Student: What chemical problem does this site on the Aspergillus DUF924 domain-containing protein pose?

Tutor: It mixes aromatic and aliphatic surfaces with polar and charged groups, so a binder must cover the greasy parts without stranding hydrogen-bonding partners. Nothing here is assayed: all structures and effects on binding are computed.

Student: Here are the sequences.

Target: MSNEPKVDLAKFLNPSVPNRVYNFWFQHVENDQNLTLPTQEVFKPWFTKNAGFDLECATQFKPILAAIHQARPELQTQKQVEAQAQQILELVNPGSALDWLGLIILLDQLPRNCYRGEEAALVFSFFDPISRVIALRAFEKKIEYNPEVRYRLALRHWFYLPLMHSENLSHQELMLEKYCEMDGDVHRLLDEQLTDGLGEKELADREILVSNRKAAEAISALNLKFQKEHYDIIAQFGRYPYRNKVLGRITTPDEEKFLQEANISFG

Starting minibinder, 75 residues with two helices joined by a loop: DDEERRRERREVWQLLLGQFGFMLRYFRFDFGDDDEDRRALRAWVRRMLKRVEEVFREVMGDDDDDDDDDFEFEL

Evaluate F20D, in the binder's first helix, against this start.

Tutor: It probably underperforms by a wide margin. F20 only grazes target L222, yet with aspartate no reliable pose emerges. That slight contact explains little; perhaps a charge is costly in these greasy surroundings.

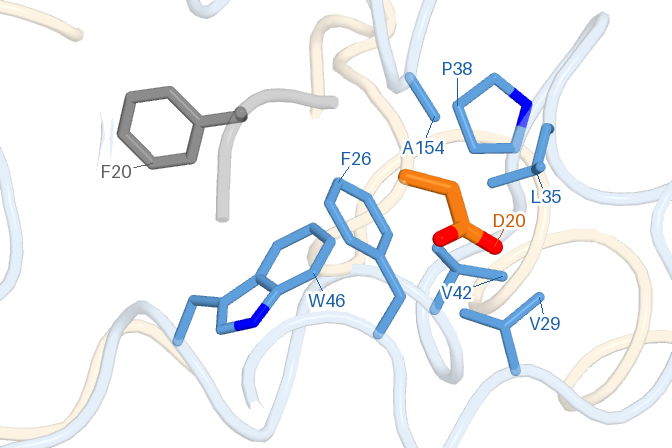
F20D laid onto the earlier pose near target F26, P38 and W46, with the old side chain gray, the new one orange and target residues blue. In every panel, a dashed line is a polar contact in that particular model; the description keeps to bonds found in a majority of the models.

Student: Does K50P, in the second helix, bring stronger binding?

Tutor: No, predicted binding matches the start, which remains the running best. K50 just brushes target I264, and proline makes no lasting contact. Proline usually strains a helix, but no net cost shows here.

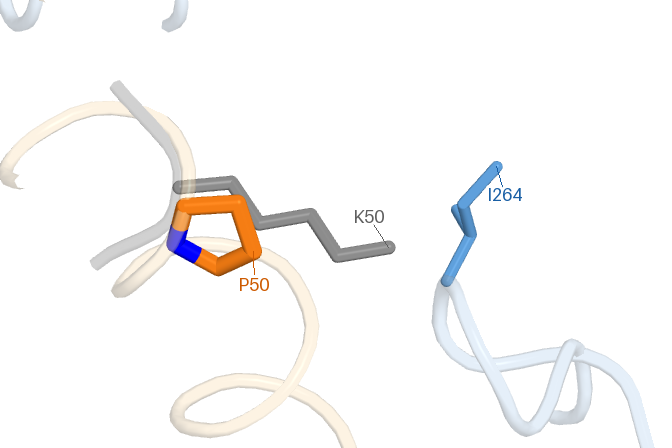
K50P beside target I264.

Student: What happens to affinity with Q19T and M48H?

Tutor: Predicted affinity falls. In the first helix, Q19 rests against target I219 and L222 and hydrogen-bonds to N223; the shorter threonine keeps only L222. In the second, M48 lies against target F226 and E229; histidine keeps F226 and hydrogen-bonds to E229. Either substitution could be responsible.

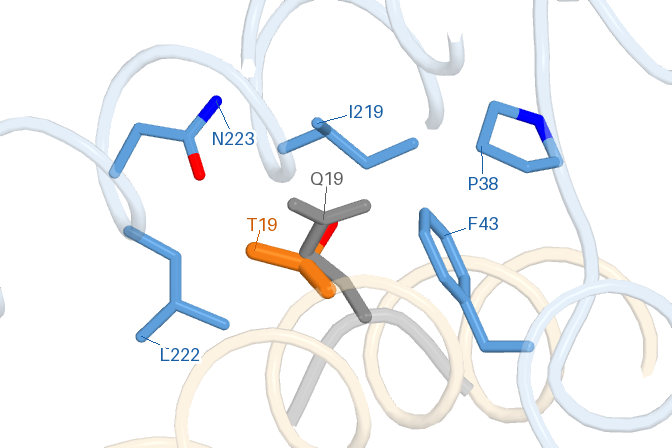
Q19T among target I219, L222 and N223.

Student: Is F27Y, in the first helix, an upgrade?

Tutor: No, it's a predicted sideways move and isn't kept. Phenylalanine touches target F226, whereas tyrosine meets H230 and Y242 and hydrogen-bonds to H230. Binder D30 meanwhile loses its salt bridge to target R112, so gains and losses may cancel.

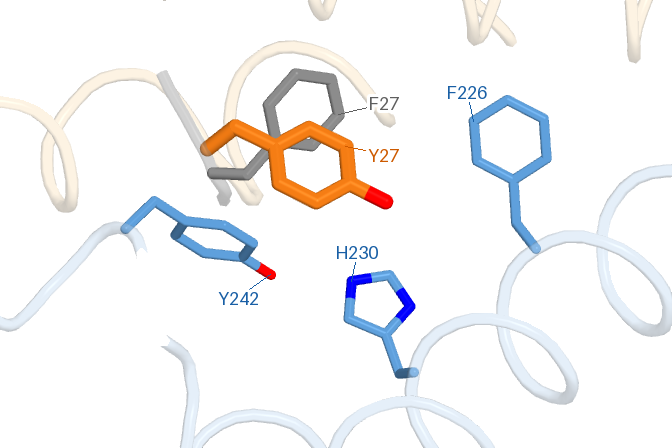
F27Y with target F226, H230 and Y242.

Student: Evaluate G21A with V55A.

Tutor: The pair probably underperforms the running best. In the first helix, alanine presses on target F47, which glycine hardly reaches. In the second, V55 covers target A218, A221, L222 and K225, and alanine gives up A218. Crowding at one position or thinner packing at the other could be the cost.

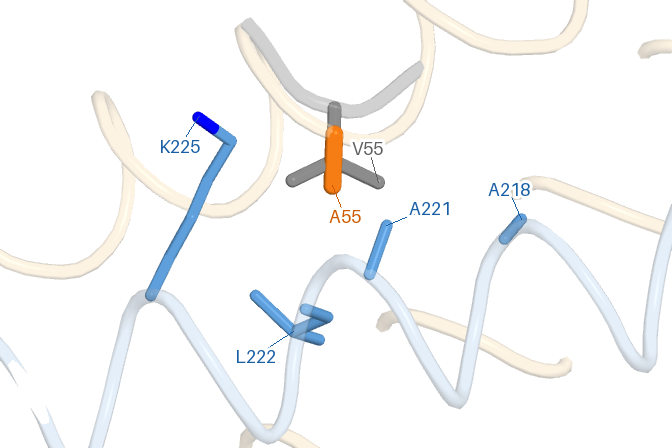
V55A facing target A218, A221, L222 and K225.

Student: Do L16Q and D34E strengthen binding?

Tutor: No, predicted binding weakens sharply, and the model cannot place the binder with confidence. L16, in the first helix, sits on target A218, I219 and L222, a nonpolar patch unlikely to welcome an amide. D34, in the loop, forms a salt bridge with target K245. This round cannot separate their effects.

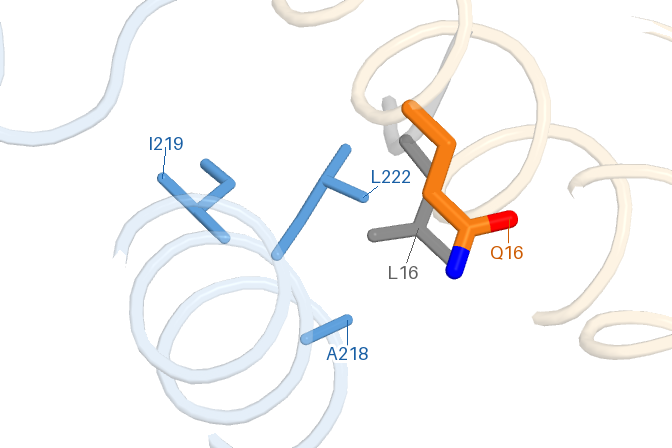
L16Q at target A218, I219 and L222.

Student: What happens to affinity with M23L and R25D, both in the first helix?

Tutor: It is expected to fall. M23 touches target L222, N223 and F226; leucine keeps only F226. R25 lies against target W25, W46 and F47, hydrogen-bonding to Q109, N113 and the backbones of W46 and Q109. Aspartate trades that network for contact with F47 and T48 and a bond to the K49 backbone. A short acid seems ill suited to those rings, though leucine may share the blame.

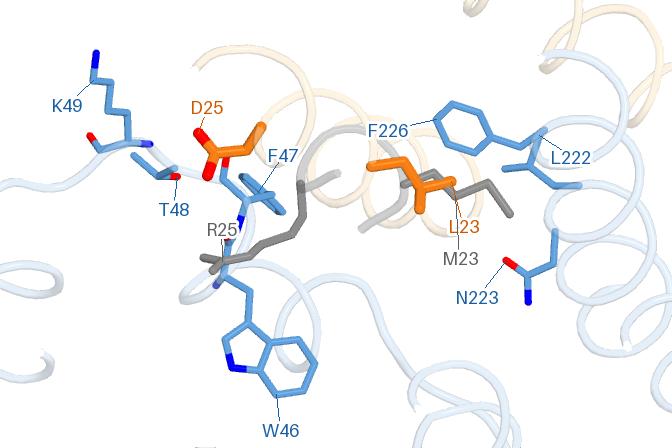
R25D and M23L near target W46, F47, K49 and F226.

Student: Is R28N with M60Q an upgrade?

Tutor: No, it's a predicted downgrade. R28 in the first helix leans on target K49, and M60 in the second on target K214. Both amides nearly lose touch. A lysine's hydrocarbon stem is a packing surface, and these replacements may cover it less well.

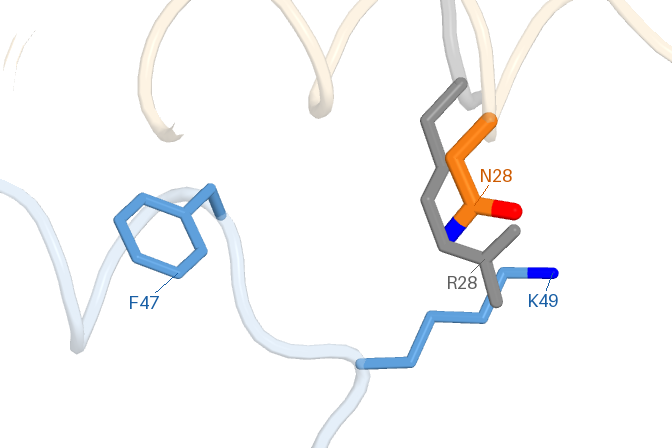
R28N near target F47 and K49.

Student: Evaluate F31M with V55Y.

Tutor: They probably underperform the running best. In the loop, F31 touches target Y242 and hydrogen-bonds through its backbone to target K49; methionine holds neither. Tyrosine at binder position 55 keeps target A218 and L222 and bonds to the A218 backbone, but abandons A221 and K225. Valine may fit better than smaller or larger residues, although neither replacement appears alone.

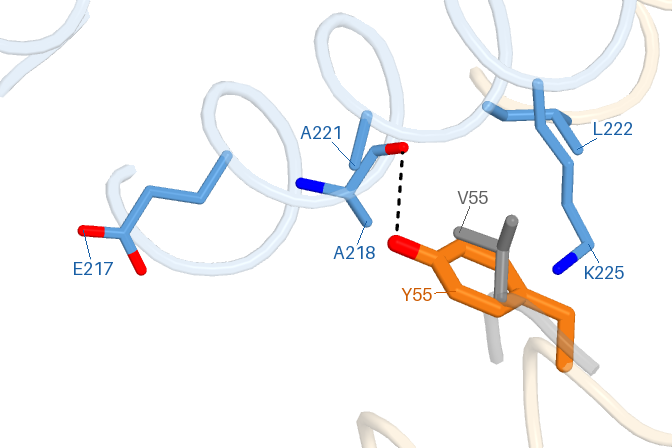
V55Y by target A218, A221, L222 and K225.

Student: Do F22K and R25Y, in the first helix, bring stronger binding?

Tutor: No, computed binding stays level, and neither is kept. F22 nestles among target F43, W46, H157 and W158; lysine retains F43 and H157, hydrogen-bonding to the latter. Tyrosine preserves R25's contact with target W46 and F47 and a bond to N113. Unlike aspartate, it may have the bulk and reach to stand in for arginine, though the substitutions could be offsetting each other.

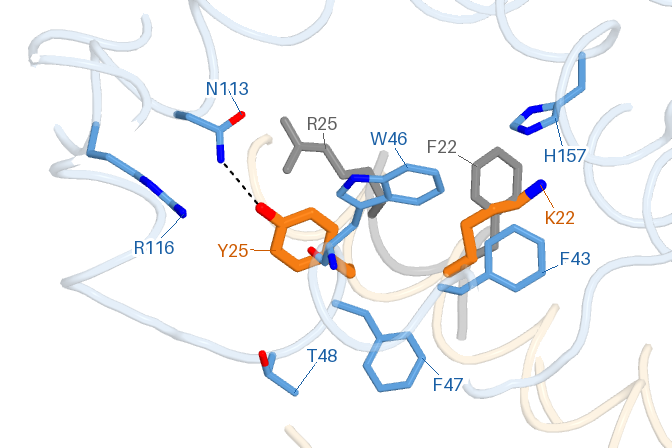
R25Y and F22K among target F43, W46, F47, N113 and H157.

Student: What happens to affinity with F27Q?

Tutor: Predicted affinity rises, making this the running best. Glutamine exchanges contact with target F226 for a hydrogen bond to H230, and binder F29 gains target A120, V123 and F124. Tyrosine also bonds to H230 without benefit, so that bond alone is an insufficient explanation. The slimmer glutamine may let its neighbors settle better.

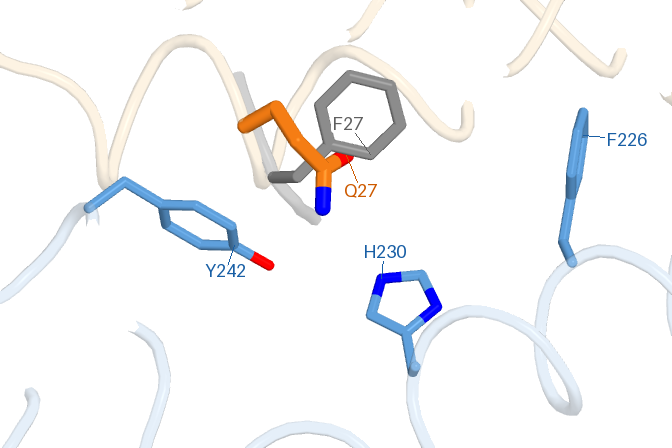
F27Q with target F226, H230 and Y242.

Student: Is adding Q19F and M23L an upgrade?

Tutor: No, it's a predicted downgrade. Phenylalanine keeps Q19's contact with target F43 and I219 but cannot make its hydrogen bonds to N223 and the I219 backbone. Leucine holds target F226, as methionine does, and adds L222, while binder F29 loses its new contacts. Threonine also forfeits the N223 bond, suggesting that it matters, but both come with another substitution.

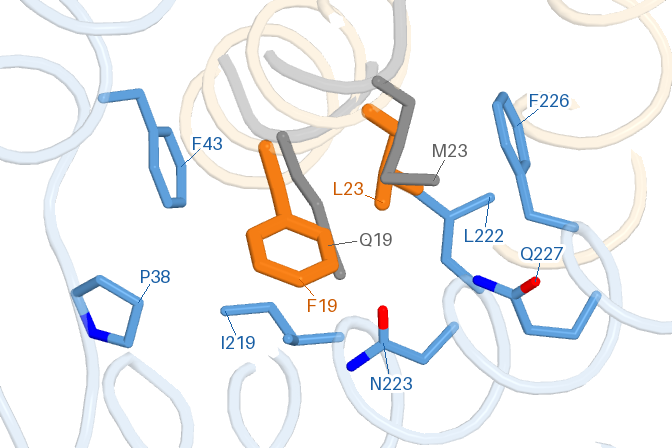
Q19F and M23L near target F43, I219, L222, N223 and F226.

Student: Evaluate M48H by itself.

Tutor: It probably falls far below the running best. Histidine touches target F226 and E229 just as methionine does, so local contacts don't explain the drop, though binder F29 again loses target A120, V123 and F124. Both rounds with this histidine fare worse, suggesting a flexible nonpolar chain fits better.

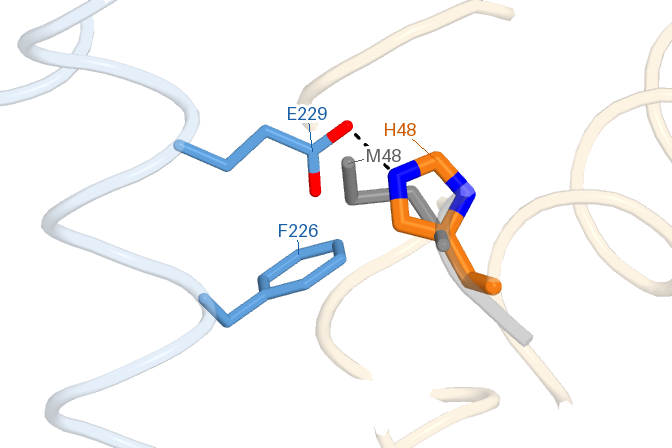
M48H against target F226 and E229.

Student: Does D34E alone strengthen binding?

Tutor: No, predicted binding weakens greatly. The salt bridge to target K245 disappears, glutamate finds no stable partner, and the pose shifts, with binder Q19 leaving target F43 and L222. The charge is unchanged, so the loop may depend on aspartate's shorter geometry. This also means L16Q need not be the cause of the earlier large drop.

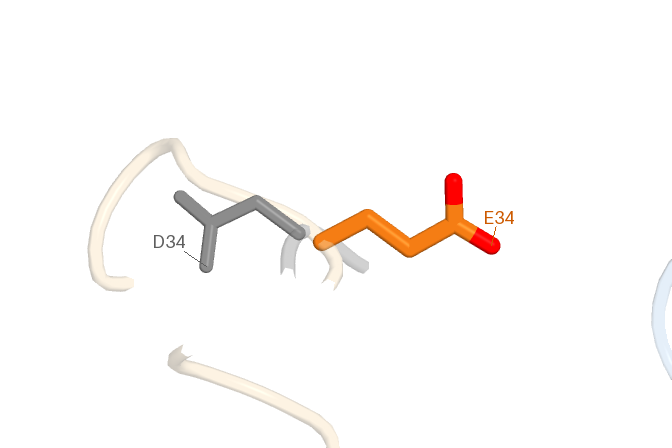
D34E with the old binder laid onto the new pose, and no target residue close enough to be drawn.

Student: What happens to affinity with G21T?

Tutor: It is predicted to fall. Threonine presses on target F47, as alanine does, and binder F22 loses target W46. Glycine may leave room for the helix to sit close, so an added contact need not help.

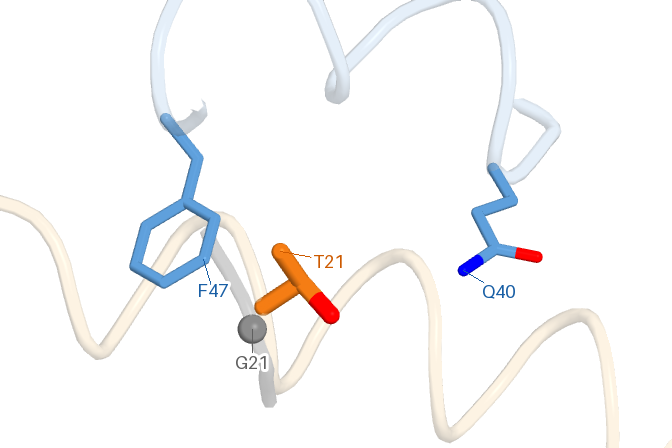
G21T beside target Q40 and F47.

Student: Is Y26Q with A43V an upgrade?

Tutor: Yes, it's a predicted upgrade and becomes the running best. In the first helix, Y26 hydrogen-bonds to target Q109 and also touches R112, L161, M164 and H165. Glutamine packs less widely, keeping M164, but bonds to both Q109 and H165. In the second helix, A43 scarcely reaches target E261, while valine meets Q260, E261 and A262 in a target loop region. Better polar pairing, fuller packing or both could account for the gain.

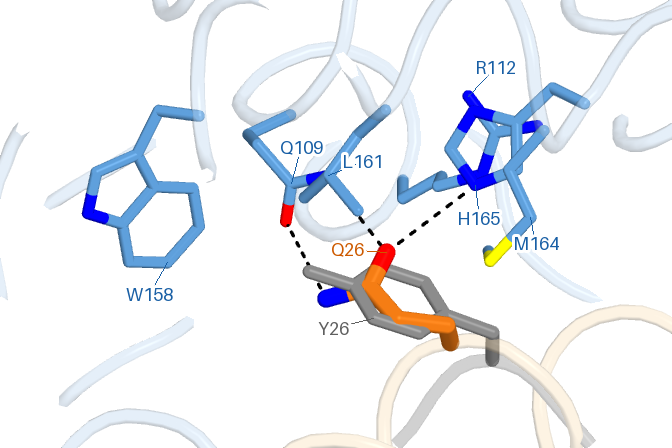
Y26Q among target Q109, R112, L161, M164 and H165.

Student: Which design is best overall?

Tutor: The one carrying Y26Q, F27Q and A43V. Its modelled interface is confident, and it is predicted to bind far better than the start.

Its sequence is: DDEERRRERREVWQLLLGQFGFMLRQQRFDFGDDDEDRRALRVWVRRMLKRVEEVFREVMGDDDDDDDDDFEFEL

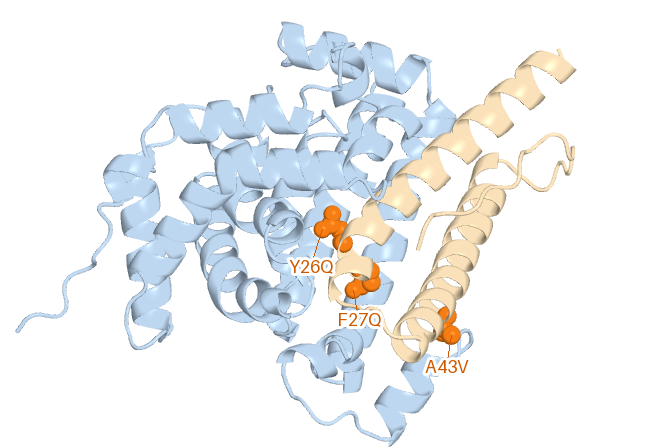
The final complex, with the target pale blue, the binder pale orange and side chains that differ from the start as orange spheres.

Student: So what does this target want from a binder?

Tutor: The predictions favor nonpolar side chains along the target helix bearing A218, L222 and F226, supplied by binder L16, F20, M23, M48 and V55. Among these, binder Q19 offers an amide to target N223. Binder F22 and R25 fill the aromatic region around target F43, W46 and F47, although lysine and tyrosine together are tolerated there, and binder F29 covers target V123 and F124.

They also favor glutamine at binder position 27, facing target H230, and, as a pair, glutamine at 26 toward target Q109 and H165 with valine at 43 toward target Q260 to A262. Binder position 21 prefers glycine, and 34 prefers aspartate for target K245.

The clearest things to avoid are aspartate at 20, threonine at 21, glutamate at 34 and histidine at 48. Evidence against the other losing substitutions is less certain, because they appear only in pairs.